# Fitting a nanobody to the strands of a DUF1573 domain

A site made mostly of β-strands poses a mixed chemical problem: a binder has to cover scattered hydrophobic side chains while satisfying the backbone groups and charges among them. Here that surface belonged to a DUF1573 domain-containing protein from Bacteroides heparinolyticus, and the binder was a nanobody. Structures were predicted, and each edit's effect was inferred from the modelled interface rather than measured.

Target: VVAIGNPIHNPMVKELYLKIIRGEEVRGEDKTKVVKTKLDIDHTSVSLGSFDWKEEQKATFVLKNIGDKLLVIEGVSTSCGCTTVTYSKEPVQPDKEIVLEVSYKAEHPEHFNKTITVYCNAETSPLVLQINGDAK

Starting nanobody: QVQLQESGGGLVQPGGSLRLSCAASGFTSSIIDMRWYRQAPGEEREFVAFINVGNGNANYADSVKGRFTISRDNGKNTLYLQMNSLKPEDTAVYFCVAIDNDLELSWGQGTQVTVSS

A model of the two together, with the target as the first chain:
């Protein structure tokens, strides 16, 4: 059943792989065990500085899979609707990076500190990231 | 595809200064973020600083804040790192990194910085 090559970009294979790393019903796996890898992130807070509140701002966070299993981002939550997160849904190979792009759009002038919570199959999950700044 | 070429590394005494440059070429209009990382022998790569291309906002690792300044020139897609008050622990290979709007990373080849008496 194991395919030769790289099956990660196939959506159906990707869905099956997610079940494996979550310990869900899969062939030949212990359903009660959760597959974990190791995650490296070198900064968890980004300042957006001061900017015109009417302009959307973006920041990036870089995560690296330093373990020997695929890293899968299971989900991301944000502390407000003013914040959105874009990232590739492809599992991340060992020794590879993934970029999370965070967009912030203020609804009025404010000084802010917003959180992004990343759920993944790493021991550091949930990973809490922050953006802050002064939308004027 | 973005191409990156670093320069400006070298040997300097503690307390000295160096200025690193990184020239970006290729499809540079897609770059949204430019960064410096460093790696000492036997260590993991360490974040140093980044600059947001849109608004010029800079962020620094605690270990370099106040001593290093990241900057970009307008229109030439050249990233700089001004390193002042250098210490032996700053010794590393310094890498330039660009992130494009498809969220792909491009890495330079690295430039060696050595701080030693």

Numbering is sequential along each chain and follows no antibody scheme. In the starting model, Asp33 and Arg35 of the nanobody's CDR1 hydrogen-bonded to target Thr60. CDR2 lay along target Val46, Ser47 and Leu48, while CDR3 covered target Val62 and Val99. From the framework, Phe47 rested on target Asp42 and His43, and Arg45 formed a salt bridge with target Glu97.

## R35P/N55L

The first mutant, R35P/N55L, greatly underperformed the starting design in silico. Arg35 in CDR1 had hydrogen-bonded to the backbone and side chain of target Thr60, and Asn55 in CDR2 to target Gln57. Neither new side chain can form such bonds, which may explain why the mutant could not be placed reliably on the target.

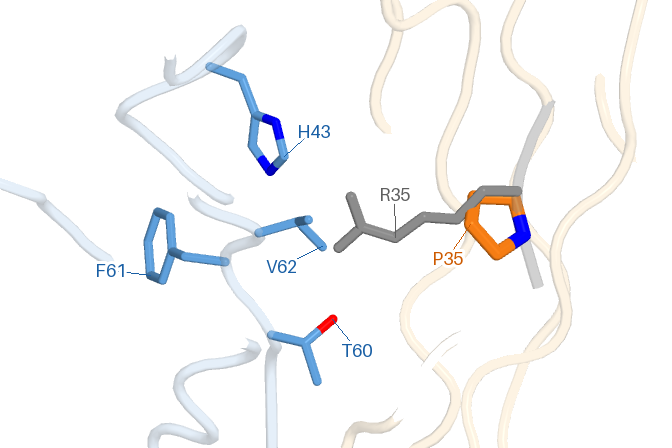
R35P overlaid on the earlier pose near target Thr60, with the old side chain gray, the new one orange and target residues blue. Dashes in these pictures mark polar contacts in a single prediction; the text counts only contacts that most of the models share.

## F50P/L105V

With F50P/L105V, predicted binding was reduced, and the starting design remained the current lead. Phe50 in CDR2 had rested against target Val46, whereas proline found no consistent partner. In CDR3, Leu105 had covered target Val62 and Val99, but the shorter valine only grazed Glu97 and Val99. New contacts from binder Ile99 and Trp107 apparently did not repay the lost hydrophobic packing.

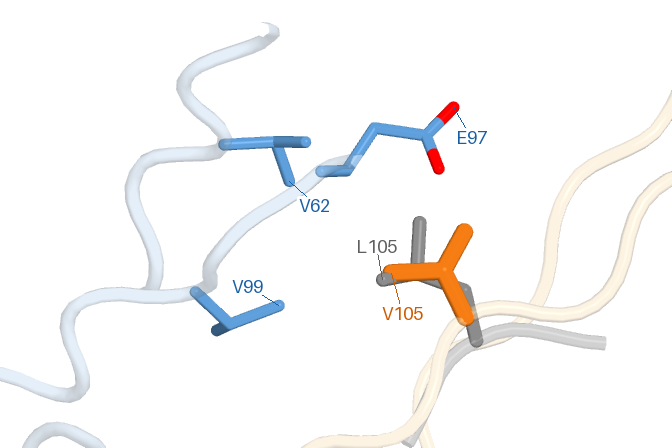
L105V beside target Val62, Glu97 and Val99.

## N57Q/I99W

The calculation strongly disfavored N57Q/I99W. Asn57 in CDR2 had bonded to the backbone of target Ser47 and touched Leu48, while Ile99 in CDR3 met target Val99. Both replacements are larger, so crowding is plausible, but there was no dependable model of the complex in which to check.

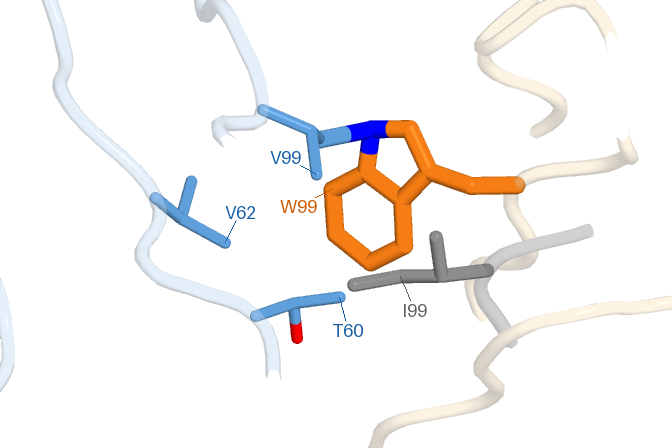
I99W with target Thr60, Val62 and Val99.

## L103G

L103G improved predicted binding and became the current lead. Leu103 in CDR3 had lain against target Thr86, Val99 and Glu101, and glycine kept only a faint touch on the last two. Elsewhere, binder Asn59 lost its packing against target Ser47, but Ile32 in CDR1 settled onto target Lys58, Ala59 and Glu101. Removing the leucine, or making the loop more flexible, may have let CDR1 approach more closely.

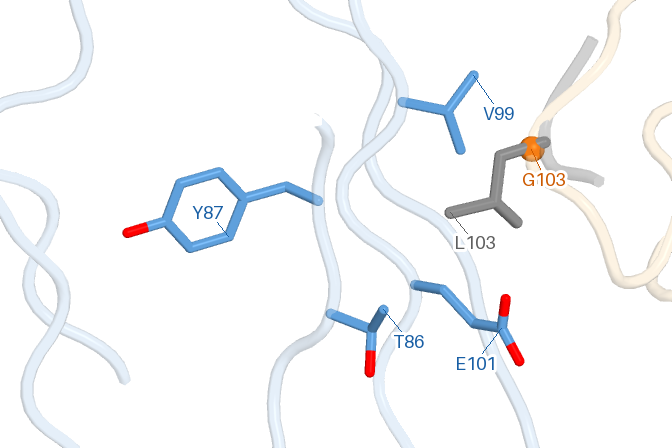
L103G near target Thr86, Val99 and Glu101.

## F50Y

F50Y underperformed the current lead in silico and was set aside. Either aromatic ring at this CDR2 position lay against target His43 and Val46, so the contacts do not explain the cost of the added hydroxyl.

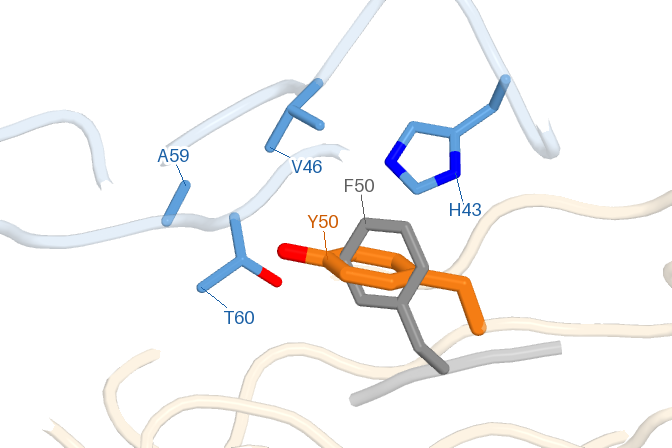
F50Y beside target His43 and Val46.

## N55Y/N59L

Predicted binding fell sharply with N55Y/N59L. In the current lead, binder Asn55 hydrogen-bonded to target Gln57 and the Leu48 backbone, and binder Asn59 to the backbone of target Ser47. The mutant had no convincing placement. Tyrosine may have been too bulky, and leucine's side chain cannot hydrogen-bond, so either CDR2 edit could have been responsible.

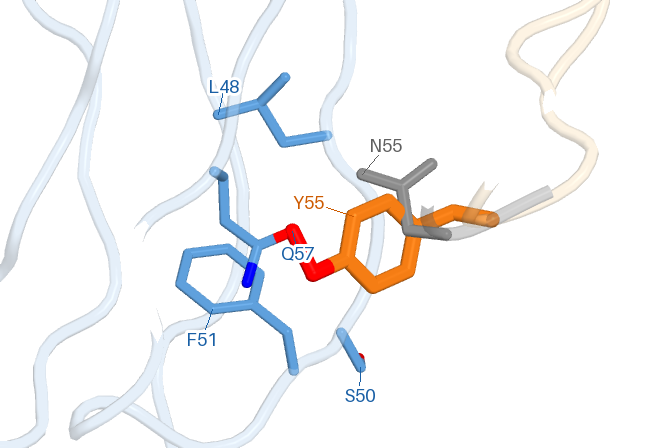
N55Y superimposed on the earlier pose, near target Leu48, Phe51 and Gln57.

## N55T/N57S

N55T/N57S was favored by the calculation, and both CDR2 edits were carried forward. Thr55 kept the hydrogen bond to the backbone of target Leu48 and traded the one to Gln57 for packing against Leu48, Phe51 and Gln57. Ser57 lost asparagine's bond to the side chain of target Ser47, but held that residue's backbone, stayed against Leu48 and reached the Gly49 backbone. Short side chains seemed to suit this close approach to the target's main chain, though neither edit was tested alone.

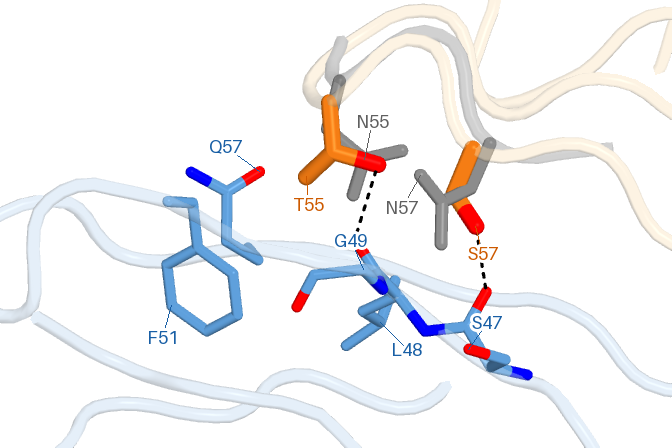
N55T and N57S among target Ser47, Leu48, Gly49, Phe51 and Gln57.

## S57Y/I99P

S57Y/I99P underperformed by a wide margin in silico. Tyr57 gave up serine's bonds to the backbone of target Ser47 and Gly49, instead bonding to the Ser45 backbone and lying over Val46 and Ser47. Binder Pro99 retained contact with target Thr60 but lost Val99. Binder Arg35, Tyr37 and Phe47 also lost contacts around target Asp42 and His43, suggesting a disturbance well beyond the edited positions.

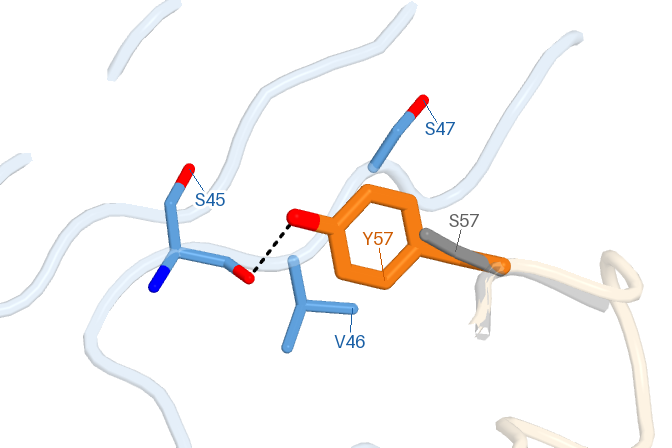
S57Y near target Ser45, Val46 and Ser47, with the old binder overlaid on the new pose.

## I99L/D100Y

The CDR3 pair I99L/D100Y greatly reduced predicted binding. Binder Ile99 had sat against target Thr60 and Val99, whereas Asp100 only brushed target Glu101. No trustworthy complex emerged. Leucine's different branching might fit the strands poorly, or replacing aspartate with a large ring might reshape the loop.

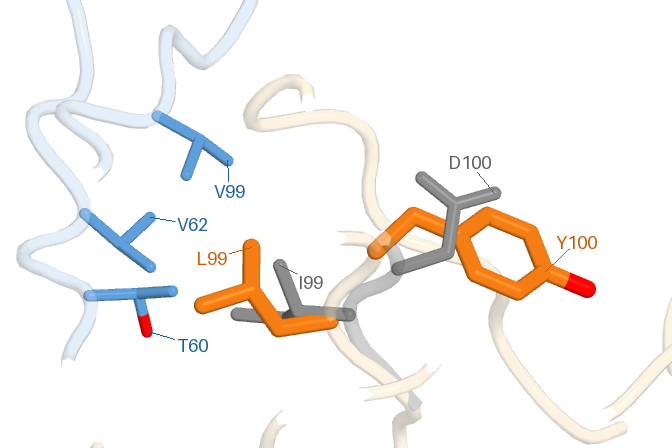
I99L and D100Y placed on the earlier pose, with target Thr60, Val62 and Val99.

## F50Y/S57A

F50Y/S57A outperformed the current lead in silico and replaced it. Tyr50 met target His43 and Val46 as phenylalanine had, while Ala57 stayed against target Leu48 without serine's hydrogen bonds. Binder Asp33 gained packing and a backbone bond at target Thr60. Target Asp42 now bonded to the backbone of binder Phe47, losing its contacts with Arg35 and Tyr37.

Since F50Y alone had been disfavored, alanine may have helped by allowing the nanobody to seat differently. However, that earlier mutant had asparagines at binder positions 55 and 57, so the credit cannot be cleanly assigned.

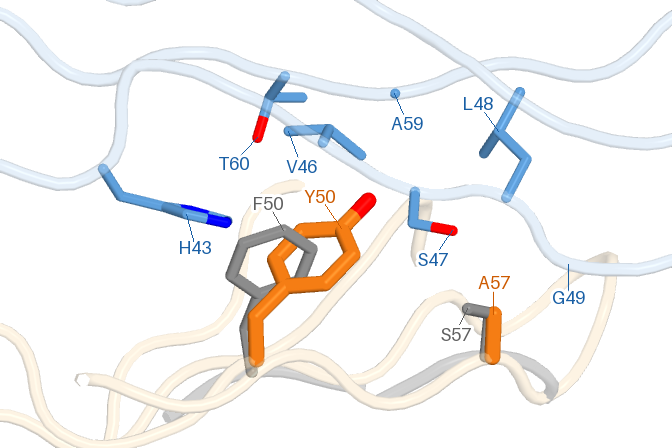
F50Y and S57A with target His43, Val46, Ser47, Leu48 and Gly49.

## A57F

A57F was heavily disfavored by the calculation. Where alanine had touched only target Leu48, the ring spread across Ser47, Leu48 and Gly49, and binder Asn101 gained packing against target Lys58. However, binder Asn59 lost its bond to target His43, and binder Trp107 its packing against target Glu97. Bulk here probably bought local contact at the expense of the wider fit.

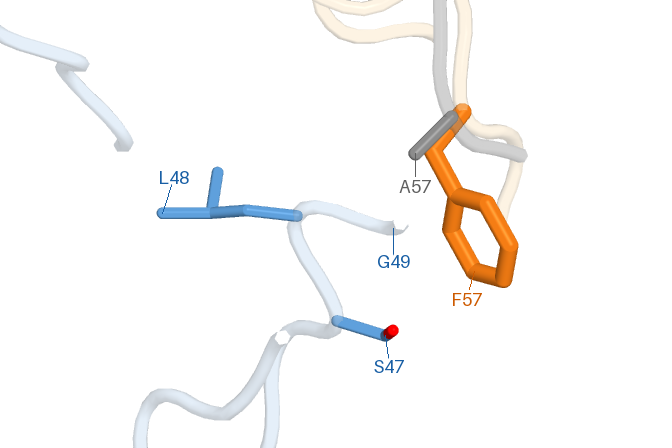
A57F alongside target Ser47, Leu48 and Gly49.

## N59I/I99E

For N59I/I99E, predicted binding was much reduced, and the model offered no reliable arrangement. Isoleucine could not reproduce the hydrogen bonds from binder Asn59 to target His43 and the Ser47 backbone. Glutamate would put a charge where binder Ile99 had covered target Thr60 and Val99. Either change could carry a desolvation cost.

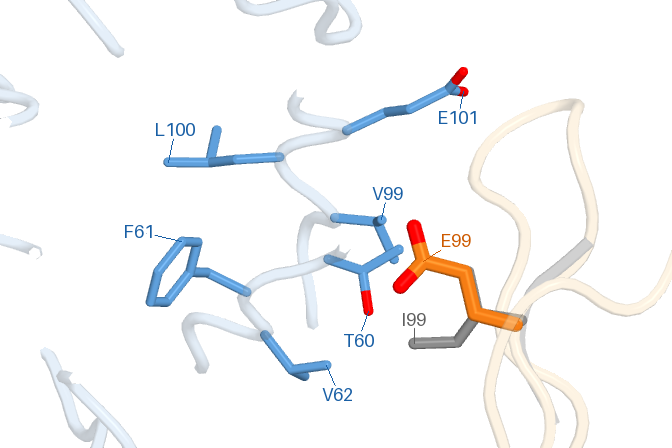
I99E overlaid on the earlier pose, near target Thr60, Val99 and Glu101.

## I32L/A57I

In silico, I32L/A57I fell far short of the current lead. Binder Ile32 had fitted against target Lys58, Ala59, Thr60 and Glu101, and Ala57 against target Leu48, but the mutant's position was too uncertain to assign contacts. Extra bulk at binder position 57 would be consistent with A57F, leaving the effect of leucine unknown.

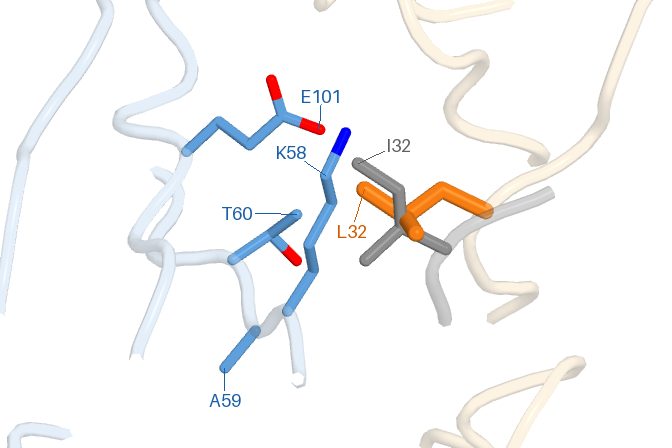
I32L with target Lys58, Ala59, Thr60 and Glu101.

## I32Y/R35N

The calculation also weighed heavily against I32Y/R35N, which yielded no credible complex. Tyrosine might overfill the space that binder Ile32 occupied beside target Lys58 and Ala59. Asparagine is probably too short to reproduce the bonds from binder Arg35 to target Thr60.

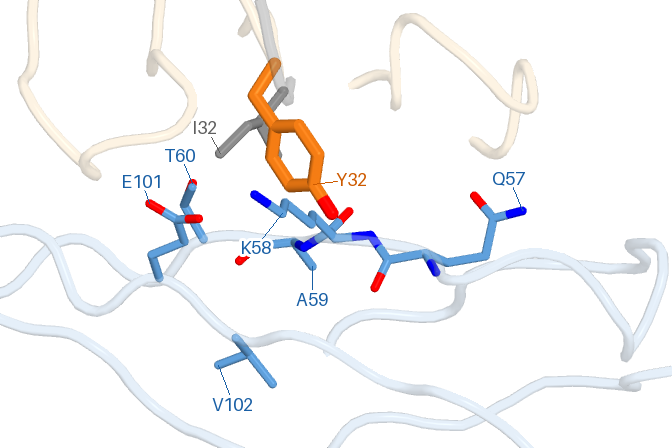
I32Y superimposed on the earlier pose, near target Lys58, Ala59 and Glu101.

## R35N/N59M

R35N/N59M sharply reduced predicted binding, and the nanobody adopted a different pose. Binder Asn35 hydrogen-bonded to and lay against target Tyr119, while Met59 touched target Gly75. The original side chains had bonded to target Thr60, His43 and Ser47, so together they may have helped fix the nanobody's position on the strands.

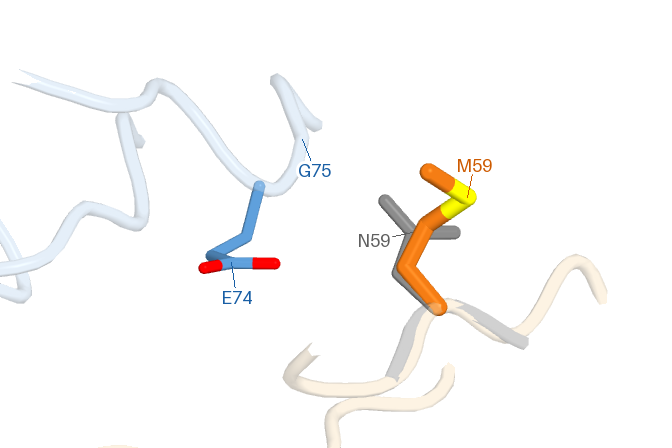
N59M near target Glu74 and Gly75, with the old binder overlaid on the new pose.

## T55R

T55R greatly underperformed in silico, leaving the current lead in place. Binder Thr55 had nestled among target Leu48, Phe51 and Gln57 while bonding to the Leu48 backbone. With arginine, no well-defined complex was obtained, perhaps because a long, charged side chain does not fit this partly hydrophobic niche.

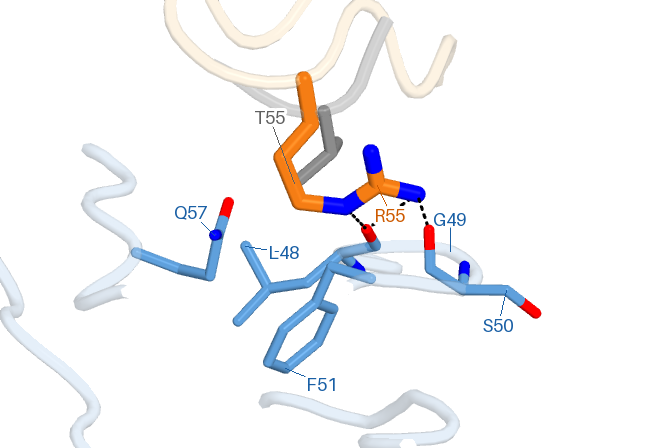
T55R among target Leu48, Phe51 and Gln57.

## The resulting design: F50Y/N55T/N57A/L103G

The best design was the one reached with F50Y/S57A, which also carried L103G and N55T. Its interface was modelled with confidence, and its predicted binding was greatly improved over the start.

Final nanobody: QVQLQESGGGLVQPGGSLRLSCAASGFTSSIIDMRWYRQAPGEEREFVAYINVGTGAANYADSVKGRFTISRDNGKNTLYLQMNSLKPEDTAVYFCVAIDNDGELSWGQGTQVTVSS

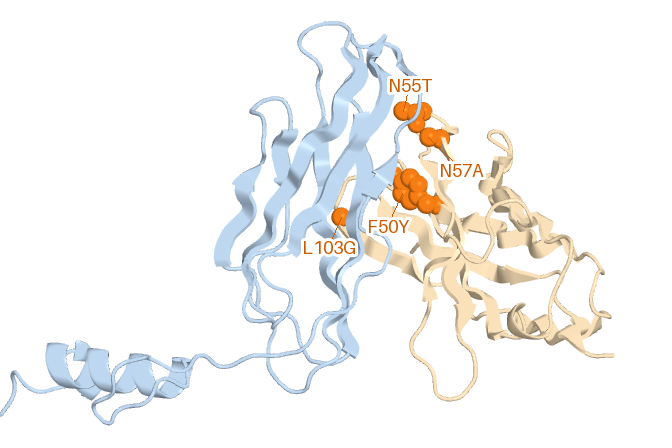
The whole final complex, with the target pale blue, the binder pale orange and side chains that differ from the start as orange spheres.

## What this target wants from a binder

The predictions favor polar anchors surrounded by hydrophobic packing. Binder Asp33 and Arg35 hydrogen-bonded to target Thr60, and binder Asn59 to target His43 and the Ser47 backbone. Around them, the binder's aliphatic Ile32, Ile99 and Leu105 covered the strands, and an aromatic ring at position 50 met target His43 and Val46. Every mutant that replaced binder Ile32, Arg35, Asn59 or Ile99 was strongly disfavored, although each carried two edits, so the individual requirements remain inferences.

Elsewhere on the binder, the predictions favor small residues: threonine at 55 for both a backbone hydrogen bond and close packing, alanine at 57 against target Leu48, and glycine at 103. They argue most directly against arginine at 55 and a large ring at 57, and more tentatively against proline at contact positions. On this surface, a smaller side chain that lets the rest of the nanobody settle can be favored over a larger one that touches more of the target.